# Mutations in a nanobody against a four-helix bundle copper-binding protein

The target is a four-helix bundle copper-binding protein from Moraxellaceae.

Target sequence: MMTNLSDCAKACIECSTACTTCAYTCLKEDVQMMRQCIQNCLECSELCKLCAAFDQHQSALRPDLCALCASACERCYVECSQHQHEHCQICTQACQQCAQACRKMAA

Starting nanobody (VHH) binder, numbered sequentially along the chain: QVQLQESGGGLVQPGGSLRLSCAASGSISSFDELGWYRQPPGKQREWVATIDSDDDPYYADSVKGRFAISRDNAKNTVYLQMNDLKPEDTAVYYCNAASKSSNSWGQGTQVTVSS

Backbone model:
Amino acid sequence: MMTNLSDCAKACIECSTACTTCAYTCLKEDVQMMRQCIQNCLECSELCKLCAAFDQHQSALRPDLCALCASACERCYVECSQHQHEHCQICTQACQQCAQACRKMAA
Amino acid sequence: QVQLQESGGGLVQPGGSLRLSCAASGSISSFDELGWYRQPPGKQREWVATIDSDDDPYYADSVKGRFAISRDNAKNTVYLQMNDLKPEDTAVYYCNAASKSSNSWGQGTQVTVSS
Repeated sequence: MMTNLSDCAKACIECSTACTTCAYTCLKEDVQMMRQCIQNCLECSELCKLCAAFDQHQSALRPDLCALCASACERCYVECSQHQHEHCQICTQACQQCAQACRKMAA
Repeated sequence: QVQLQESGGGLVQPGGSLRLSCAASGSISSFDELGWYRQPPGKQREWVATIDSDDDPYYADSVKGRFAISRDNAKNTVYLQMNDLKPEDTAVYYCNAASKSSNSWGQGTQVTVSS
């Protein structure tokens, strides 16, 4: 297991996992109704994976990438918080905490 | 669940100022993050400003230097001071309060900036 992760990297990993799960679980729902949630979750998941990797690399691009990741997380949790499904609520909490951590890193 | 109610929106000329208030039905001191978001006409809701439990504020680039977020825990109220308003600031503004166990949104207040 990774033991030297920053708060940002930890939050990004958890968010990526929650978003991937949420996107796939949305396929069991009314897909047309959940389309925006699926799209936001897939985009957020990919950016969070990249942000966690760059954080571990201590990349000079980290602040810019974390700012973009925070934006994707915000779009995701704003959309997911409007749906009652358990997977959407789990995703909302993970994305909001990730956005908070990424904003601190980018500041 | 904490209920949030925004007020203070309205019509203002470019360059003007407004102060938004978000009254909470209970204590705001225990939330991890309090914030303001906005939804411009025809666009998705976007982040504007947040203030964390340490009273550290964070702002979207588009509002830095013009907007100021603050809170008054005794009044259970979050504020957004908006100065030097521009037409692109036109939106419905929403208050949000978040903790590990809850996420609450207000119903929104309209801000319109036009000459």

All structures and binding effects are computed rather than measured, and they may be mistaken.

1. Y58E in the binder, when compared with the incumbent (the best design so far, here the starting one), produces equivalent predicted binding. Tyr58, in the binder's CDR2 loop, rests against target Lys104, whereas glutamate lies against target Arg103 without forming a salt bridge. Hydrogen bonds shift elsewhere, with binder Asn96 replacing Tyr37 as the partner of target Tyr77. The mutation is not kept.

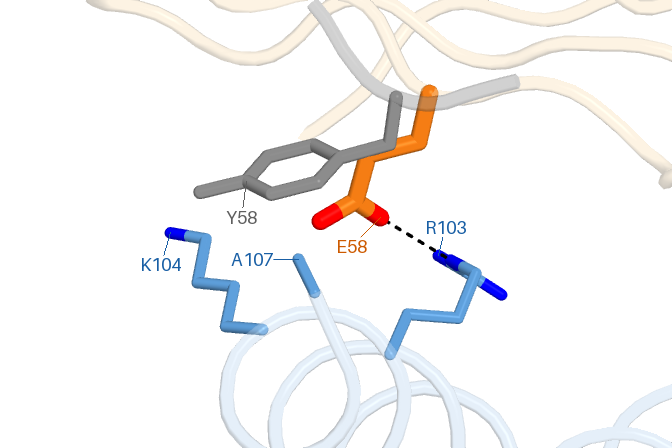
Y58E is shown with target Arg103, Lys104 and Ala107, with the old side chain in gray, the new one in orange and target residues in blue. The close-ups each come from a single predicted structure, whose polar contacts are dashed; the description keeps to bonds found in a majority of the models.

2. In this model, K100T appears to leave the binder no better or worse at binding the target. Lys100, in CDR3, lies against target Gln97 and hydrogen-bonds to target Gln93 through the backbone. The shorter threonine only grazes them, which suggests that these contacts contribute little. Lys100 stays.

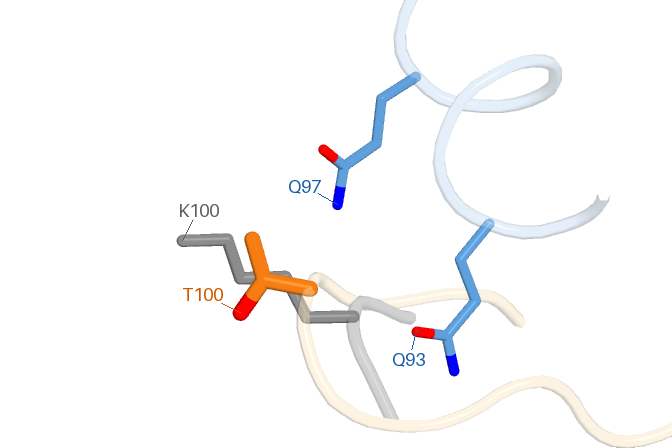
K100T is shown with target Gln93 and Gln97.

3. In terms of predicted binding, Y58W is neither a gain nor a loss relative to the incumbent. The larger ring extends the contact from target Lys104 to Arg103 and Ala107, but binder Ala98 loses its packing against target Gln96. The two effects may cancel, and tyrosine is retained.

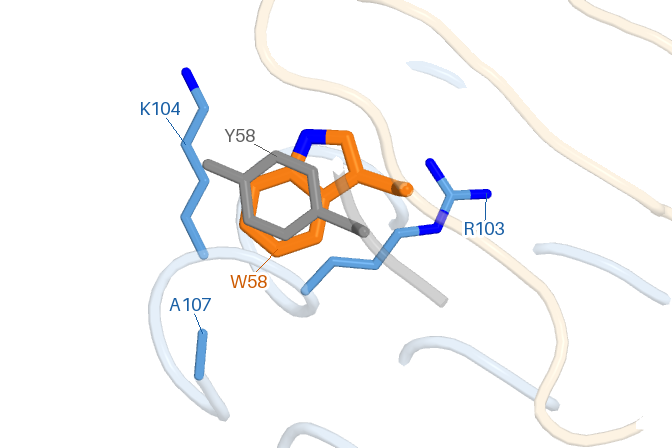
Y58W is shown with target Arg103, Lys104 and Ala107.

4. When S102I is applied, predicted binding persists unchanged. Ser102, in CDR3, only brushes target Gln93, and isoleucine makes no consistent contact. A hydrophobic side chain presumably gains nothing here because it has no surface to bury against. The incumbent stands.

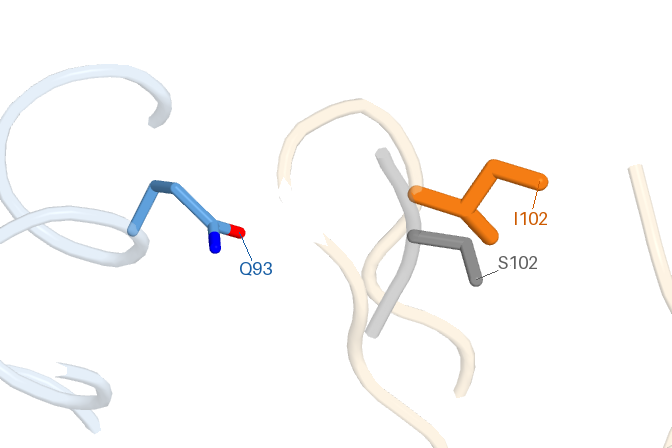
S102I is shown with target Gln93.

5. S101G, when compared with the incumbent, produces tighter predicted binding. Serine and glycine at this CDR3 position both make only marginal contact with target Gln93, so the effect is probably indirect. Binder Asn96 leaves target Gln96 to pack against and hydrogen-bond to target Tyr77, while the bonds from binder Tyr37 to Tyr77 and binder Asn103 to Gln96 disappear. Glycine's backbone freedom may let the loop settle differently, although a similar rearrangement brings no gain in variant 1. S101G becomes the incumbent.

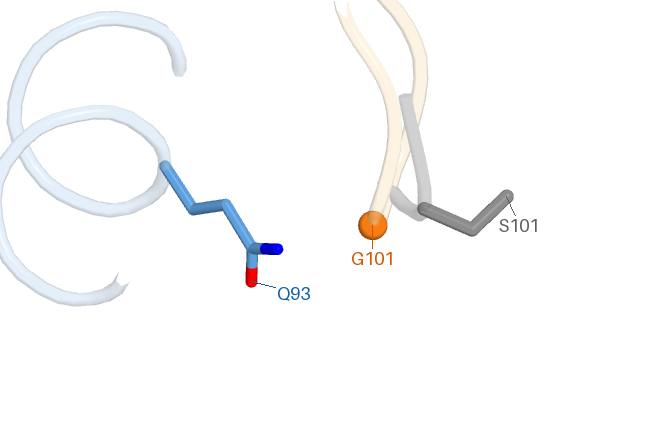
S101G is shown with target Gln93.

6. In this model, Y58F appears to leave binding neither stronger nor weaker. In the new incumbent, binder Tyr58 lies against both Arg103 and Lys104 of the target. Phenylalanine does the same, and binder Asn103 gains a hydrogen bond to target Tyr77. The tyrosine hydroxyl seems dispensable, since the ring alone can cover these long side chains. The mutation is not carried forward.

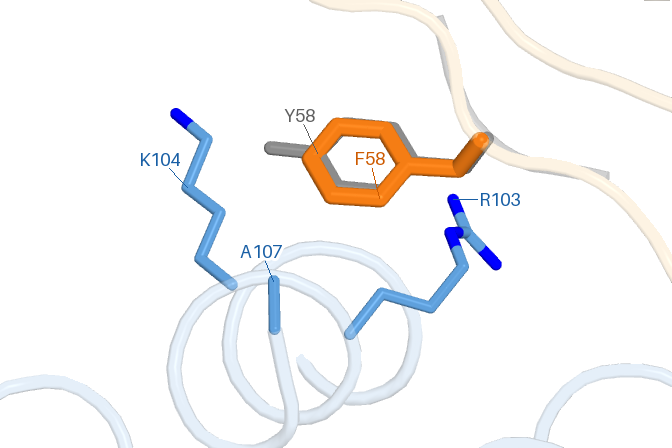
Y58F is shown with target Arg103, Lys104 and Ala107.

7. In terms of predicted binding, E33L is a step backward from the incumbent. Glu33, in CDR1, forms a salt bridge with target Arg103, hydrogen-bonds to target Gln96 and packs against target Gln100, although it sits near the like-charged target Glu74. Leucine packs against both glutamines but cannot make the polar interactions, and binder Thr50 also loses its hydrogen bond to Arg103. These losses may outweigh the relief of charge repulsion. Glu33 stays.

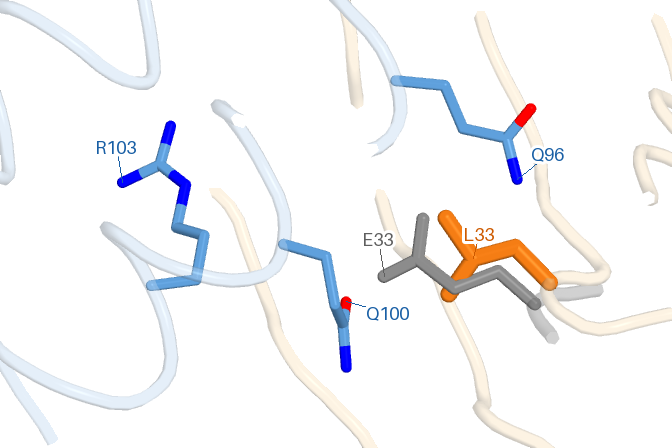
E33L is shown with target Gln96, Gln100 and Arg103.

8. When E33P/T50S is applied, the modelled hold on the target should persist unchanged. Like leucine, binder Pro33 packs against target Gln96 and Gln100 without polar bonds, and Ser50 in CDR2 loses the threonine's hydrogen bond to target Arg103. New contacts may compensate: binder Asp32 hydrogen-bonds to Gln100, while binder Asp52 and Tyr58 pack against target Lys104 and Ala107, respectively. The effects of the two mutations cannot be separated, but the Glu33 salt bridge is evidently not indispensable. Neither is kept.

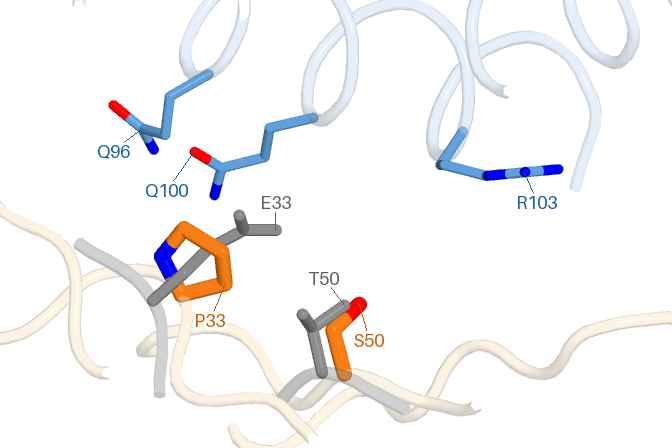
E33P/T50S is shown with target Gln96, Gln100 and Arg103.

9. N96Q, when compared with the incumbent, produces much looser predicted binding. Asn96, in the binder's CDR3, both packs against and hydrogen-bonds to target Tyr77. With glutamine, the complex cannot be modelled reliably, so no new contacts can be described. The amide group is the same, which suggests that the extra methylene is too much for a closely fitted site. Asn96 is retained.

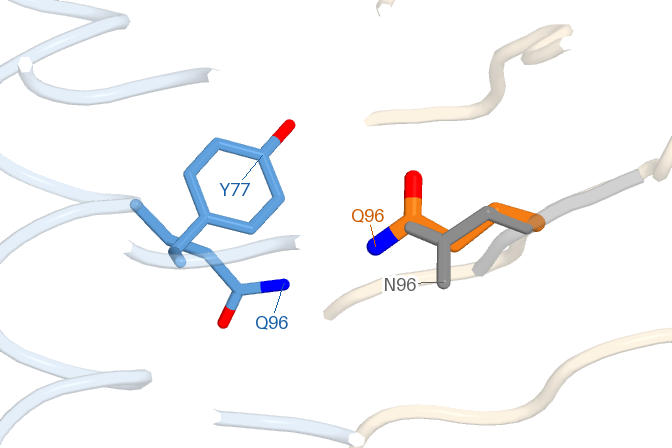
N96Q is shown with target Tyr77 and Gln96.

10. In this model, N103L appears to leave the binder worse at binding the target. Asn103, in CDR3, only skims target Tyr77, Ser81, Gln89 and Thr92. Leucine packs against Tyr77, and binder Tyr37 regains its hydrogen bond to that residue. However, binder Asn96 stops packing there and binder Thr50 loses its bond to target Arg103. Leucine may win its contact by crowding a neighbor, and it is not kept.

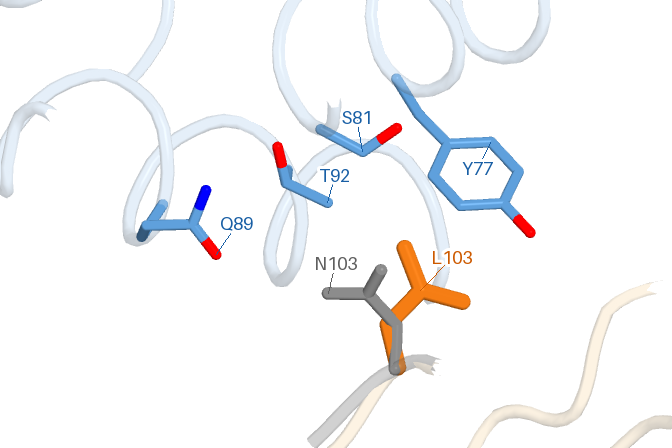
N103L is shown with target Tyr77, Ser81, Gln89 and Thr92.

11. In terms of predicted binding, Y58D is a large step backward. Binder Tyr58 covers target Arg103 and Lys104, whereas the aspartate variant has no dependable placement on the target. A negative charge might seem to suit these basic residues, but it is not sufficient. Since the longer glutamate is tolerated in the starting design, aspartate may simply lack the reach. The incumbent is unchanged.

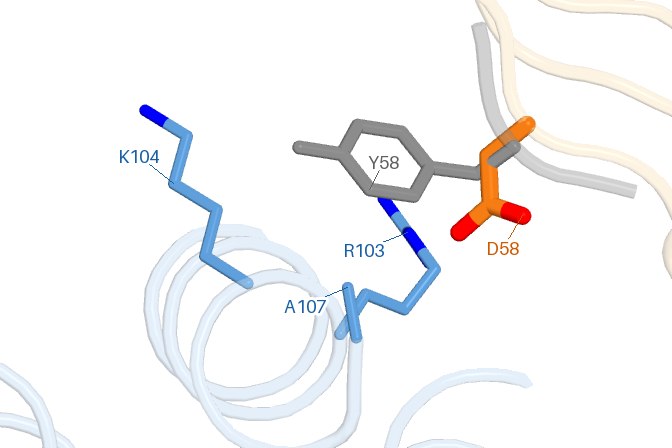
Y58D is shown with target Arg103, Lys104 and Ala107.

12. When S102P is applied, the predicted grip on the target weakens. The faint contact at this binder position moves from target Gln93 to Gln89. Binder Asn96 loses its packing and hydrogen bond with target Tyr77, and binder Glu33 no longer packs against target Gln100. The starting design's bonds from binder Tyr37 to Tyr77 and binder Asn103 to target Gln96 return. Because isoleucine is tolerated earlier, the likely cause is proline's constraint on the CDR3 backbone. Ser102 stays.

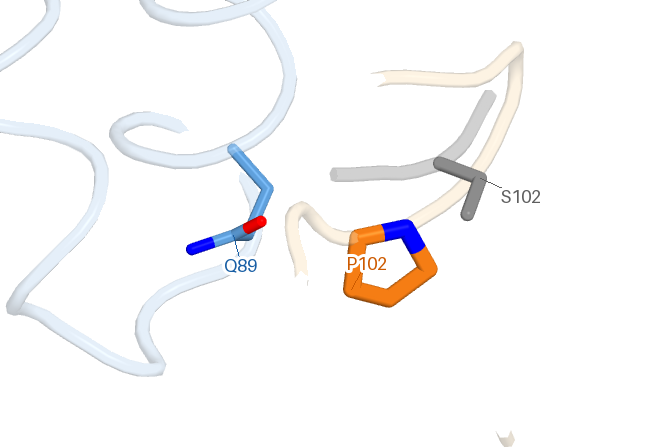
S102P is shown with target Gln89.

13. Y58S, when compared with the incumbent, produces looser predicted binding. Where the binder's tyrosine spans target Arg103 and Lys104, serine scarcely reaches Arg103. A new hydrogen bond from binder Asn103 to target Tyr77 does not make up the difference. This again suggests that position 58 needs a side chain large enough to pack, and tyrosine remains.

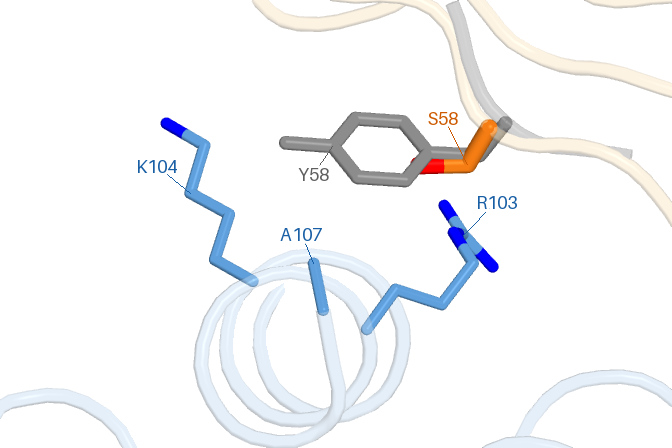
Y58S is shown with target Arg103, Lys104 and Ala107.

14. In this model, Y58N/G101R appears to leave the binder far worse at binding the target. The mutations remove the ring that lies on target Arg103 and Lys104 and place a long, charged side chain near target Gln93. No trustworthy complex emerges. The loss agrees with the other short residues at binder position 58, but Arg101 could also be responsible. Both are discarded.

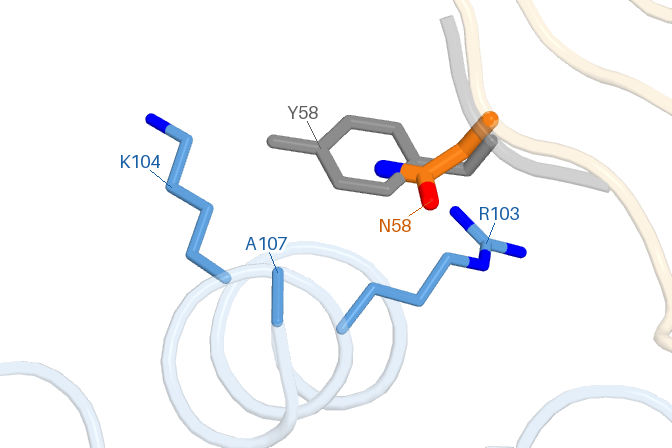
Y58N is shown with target Arg103, Lys104 and Ala107.

15. In terms of predicted binding, N96W is a major step backward. The binder's small amide, which packs against and hydrogen-bonds to target Tyr77, gives way to a bulky indole, and the binding geometry becomes too uncertain to interpret. Together with N96Q, this points to little spare room at the position. Asn96 stays.

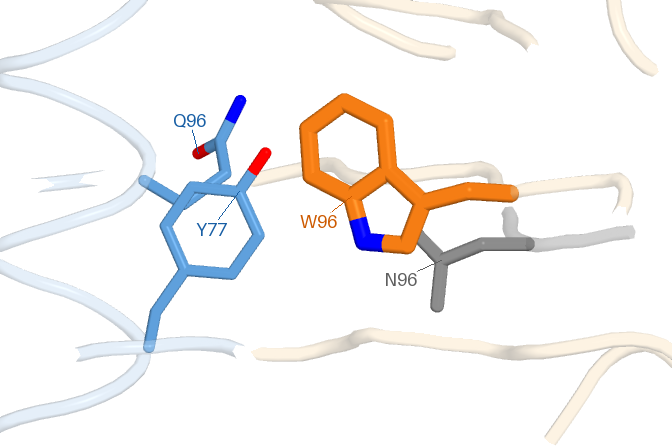
N96W is shown with target Tyr77 and Gln96.

16. When N103T is applied, predicted binding strengthens. Threonine turns the binder's glancing contacts with target Tyr77, Ser81, Gln89 and Thr92 into packing against Tyr77. Leucine reaches the same ring in variant 10, but threonine does so without costing contacts elsewhere. Its compact, branched side chain probably fits alongside binder Asn96. The variant, now S101G/N103T, becomes the incumbent.

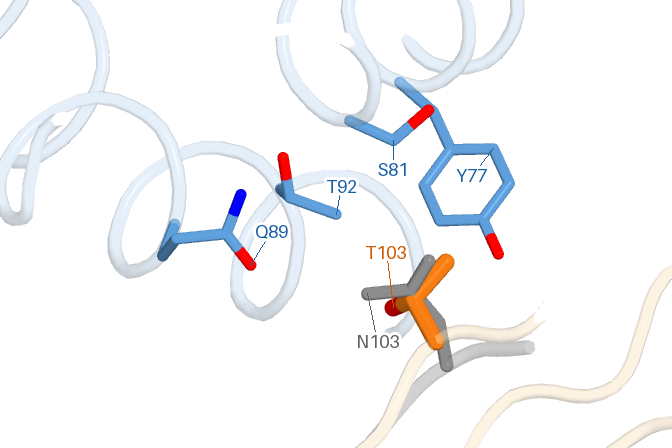
N103T is shown with target Tyr77, Ser81, Gln89 and Thr92.

17. T50K/G101S, when compared with the incumbent, produces tighter predicted binding. Binder Thr50 hydrogen-bonds to target Arg103, whereas Lys50 forms a salt bridge with target Glu74 despite lying near Arg103's positive charge. The restored Ser101, like glycine, only grazes target Gln93. Binder Tyr58 extends its packing to target Ala107, while binder Glu33 loses its salt bridge to Arg103 and binder Tyr37 loses its hydrogen bond and packing with Glu74. The new charge pair is a plausible source of the gain, but this comparison does not separate the mutations. Both are carried forward.

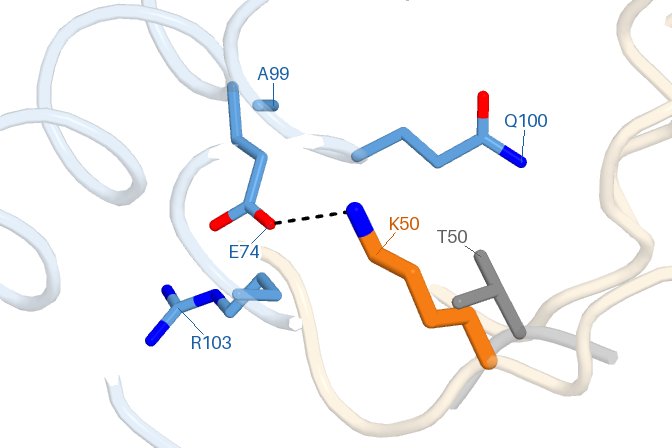
T50K is shown with target Glu74, Ala99, Gln100 and Arg103.

18. In this model, K50L appears to leave the binder much worse at binding the target. Leucine packs against target Arg103 and removes the nearby like charge, and binder Glu33 recovers its salt bridge to that arginine. However, the bridge to target Glu74 is gone, and binder Tyr58 loses its packing against target Lys104 and Ala107. This single mutation suggests that pairing with Glu74 is worth more than hydrophobic contact here. Lys50 is retained.

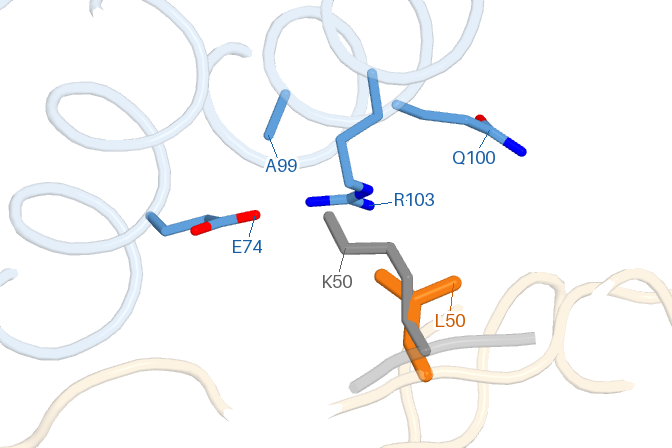
K50L is shown with target Glu74, Ala99, Gln100 and Arg103.

The best design overall is variant 17, which differs from the start by T50K/N103T. It is predicted to bind far better than the starting nanobody, with moderate confidence in the modelled interface.

Final sequence: QVQLQESGGGLVQPGGSLRLSCAASGSISSFDELGWYRQPPGKQREWVAKIDSDDDPYYADSVKGRFAISRDNAKNTVYLQMNDLKPEDTAVYYCNAASKSSTSWGQGTQVTVSS

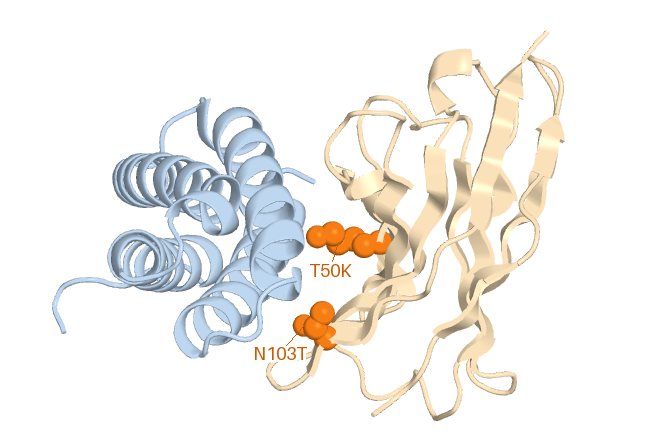
The final complex is shown with the target in pale blue, the binder in pale orange and the side chains that differ from the start as orange spheres.

The predictions favor a binder that fits closely around Tyr77 on the target's helical surface. Binder position 96 does best as asparagine, which packs against and hydrogen-bonds to this residue, and position 103 as a compact threonine. Framework residues supply much of the surrounding interface, although none is tested by mutation. Binder Tyr37, Arg45 and Trp105 cover target Tyr77 and Val78 between them, Trp47 lies against target Glu74 and Arg103, and Gln44 and Trp105 hydrogen-bond to target Asn40 and Ser81, respectively.

At the charged part of the site, the predictions favor lysine at binder position 50 to pair with target Glu74. Position 58 prefers an aromatic or otherwise long side chain that can lie against target Arg103 and its neighbors. Glutamate suits position 33, where it hydrogen-bonds to target Gln96 and packs against target Gln100. Binder positions 100 to 102 seem to matter less for their direct contacts, though the last two can influence how CDR3 sits. The models argue against larger residues at position 96, short ones at 58, proline at 102, and leucine at 33, 50 or 103.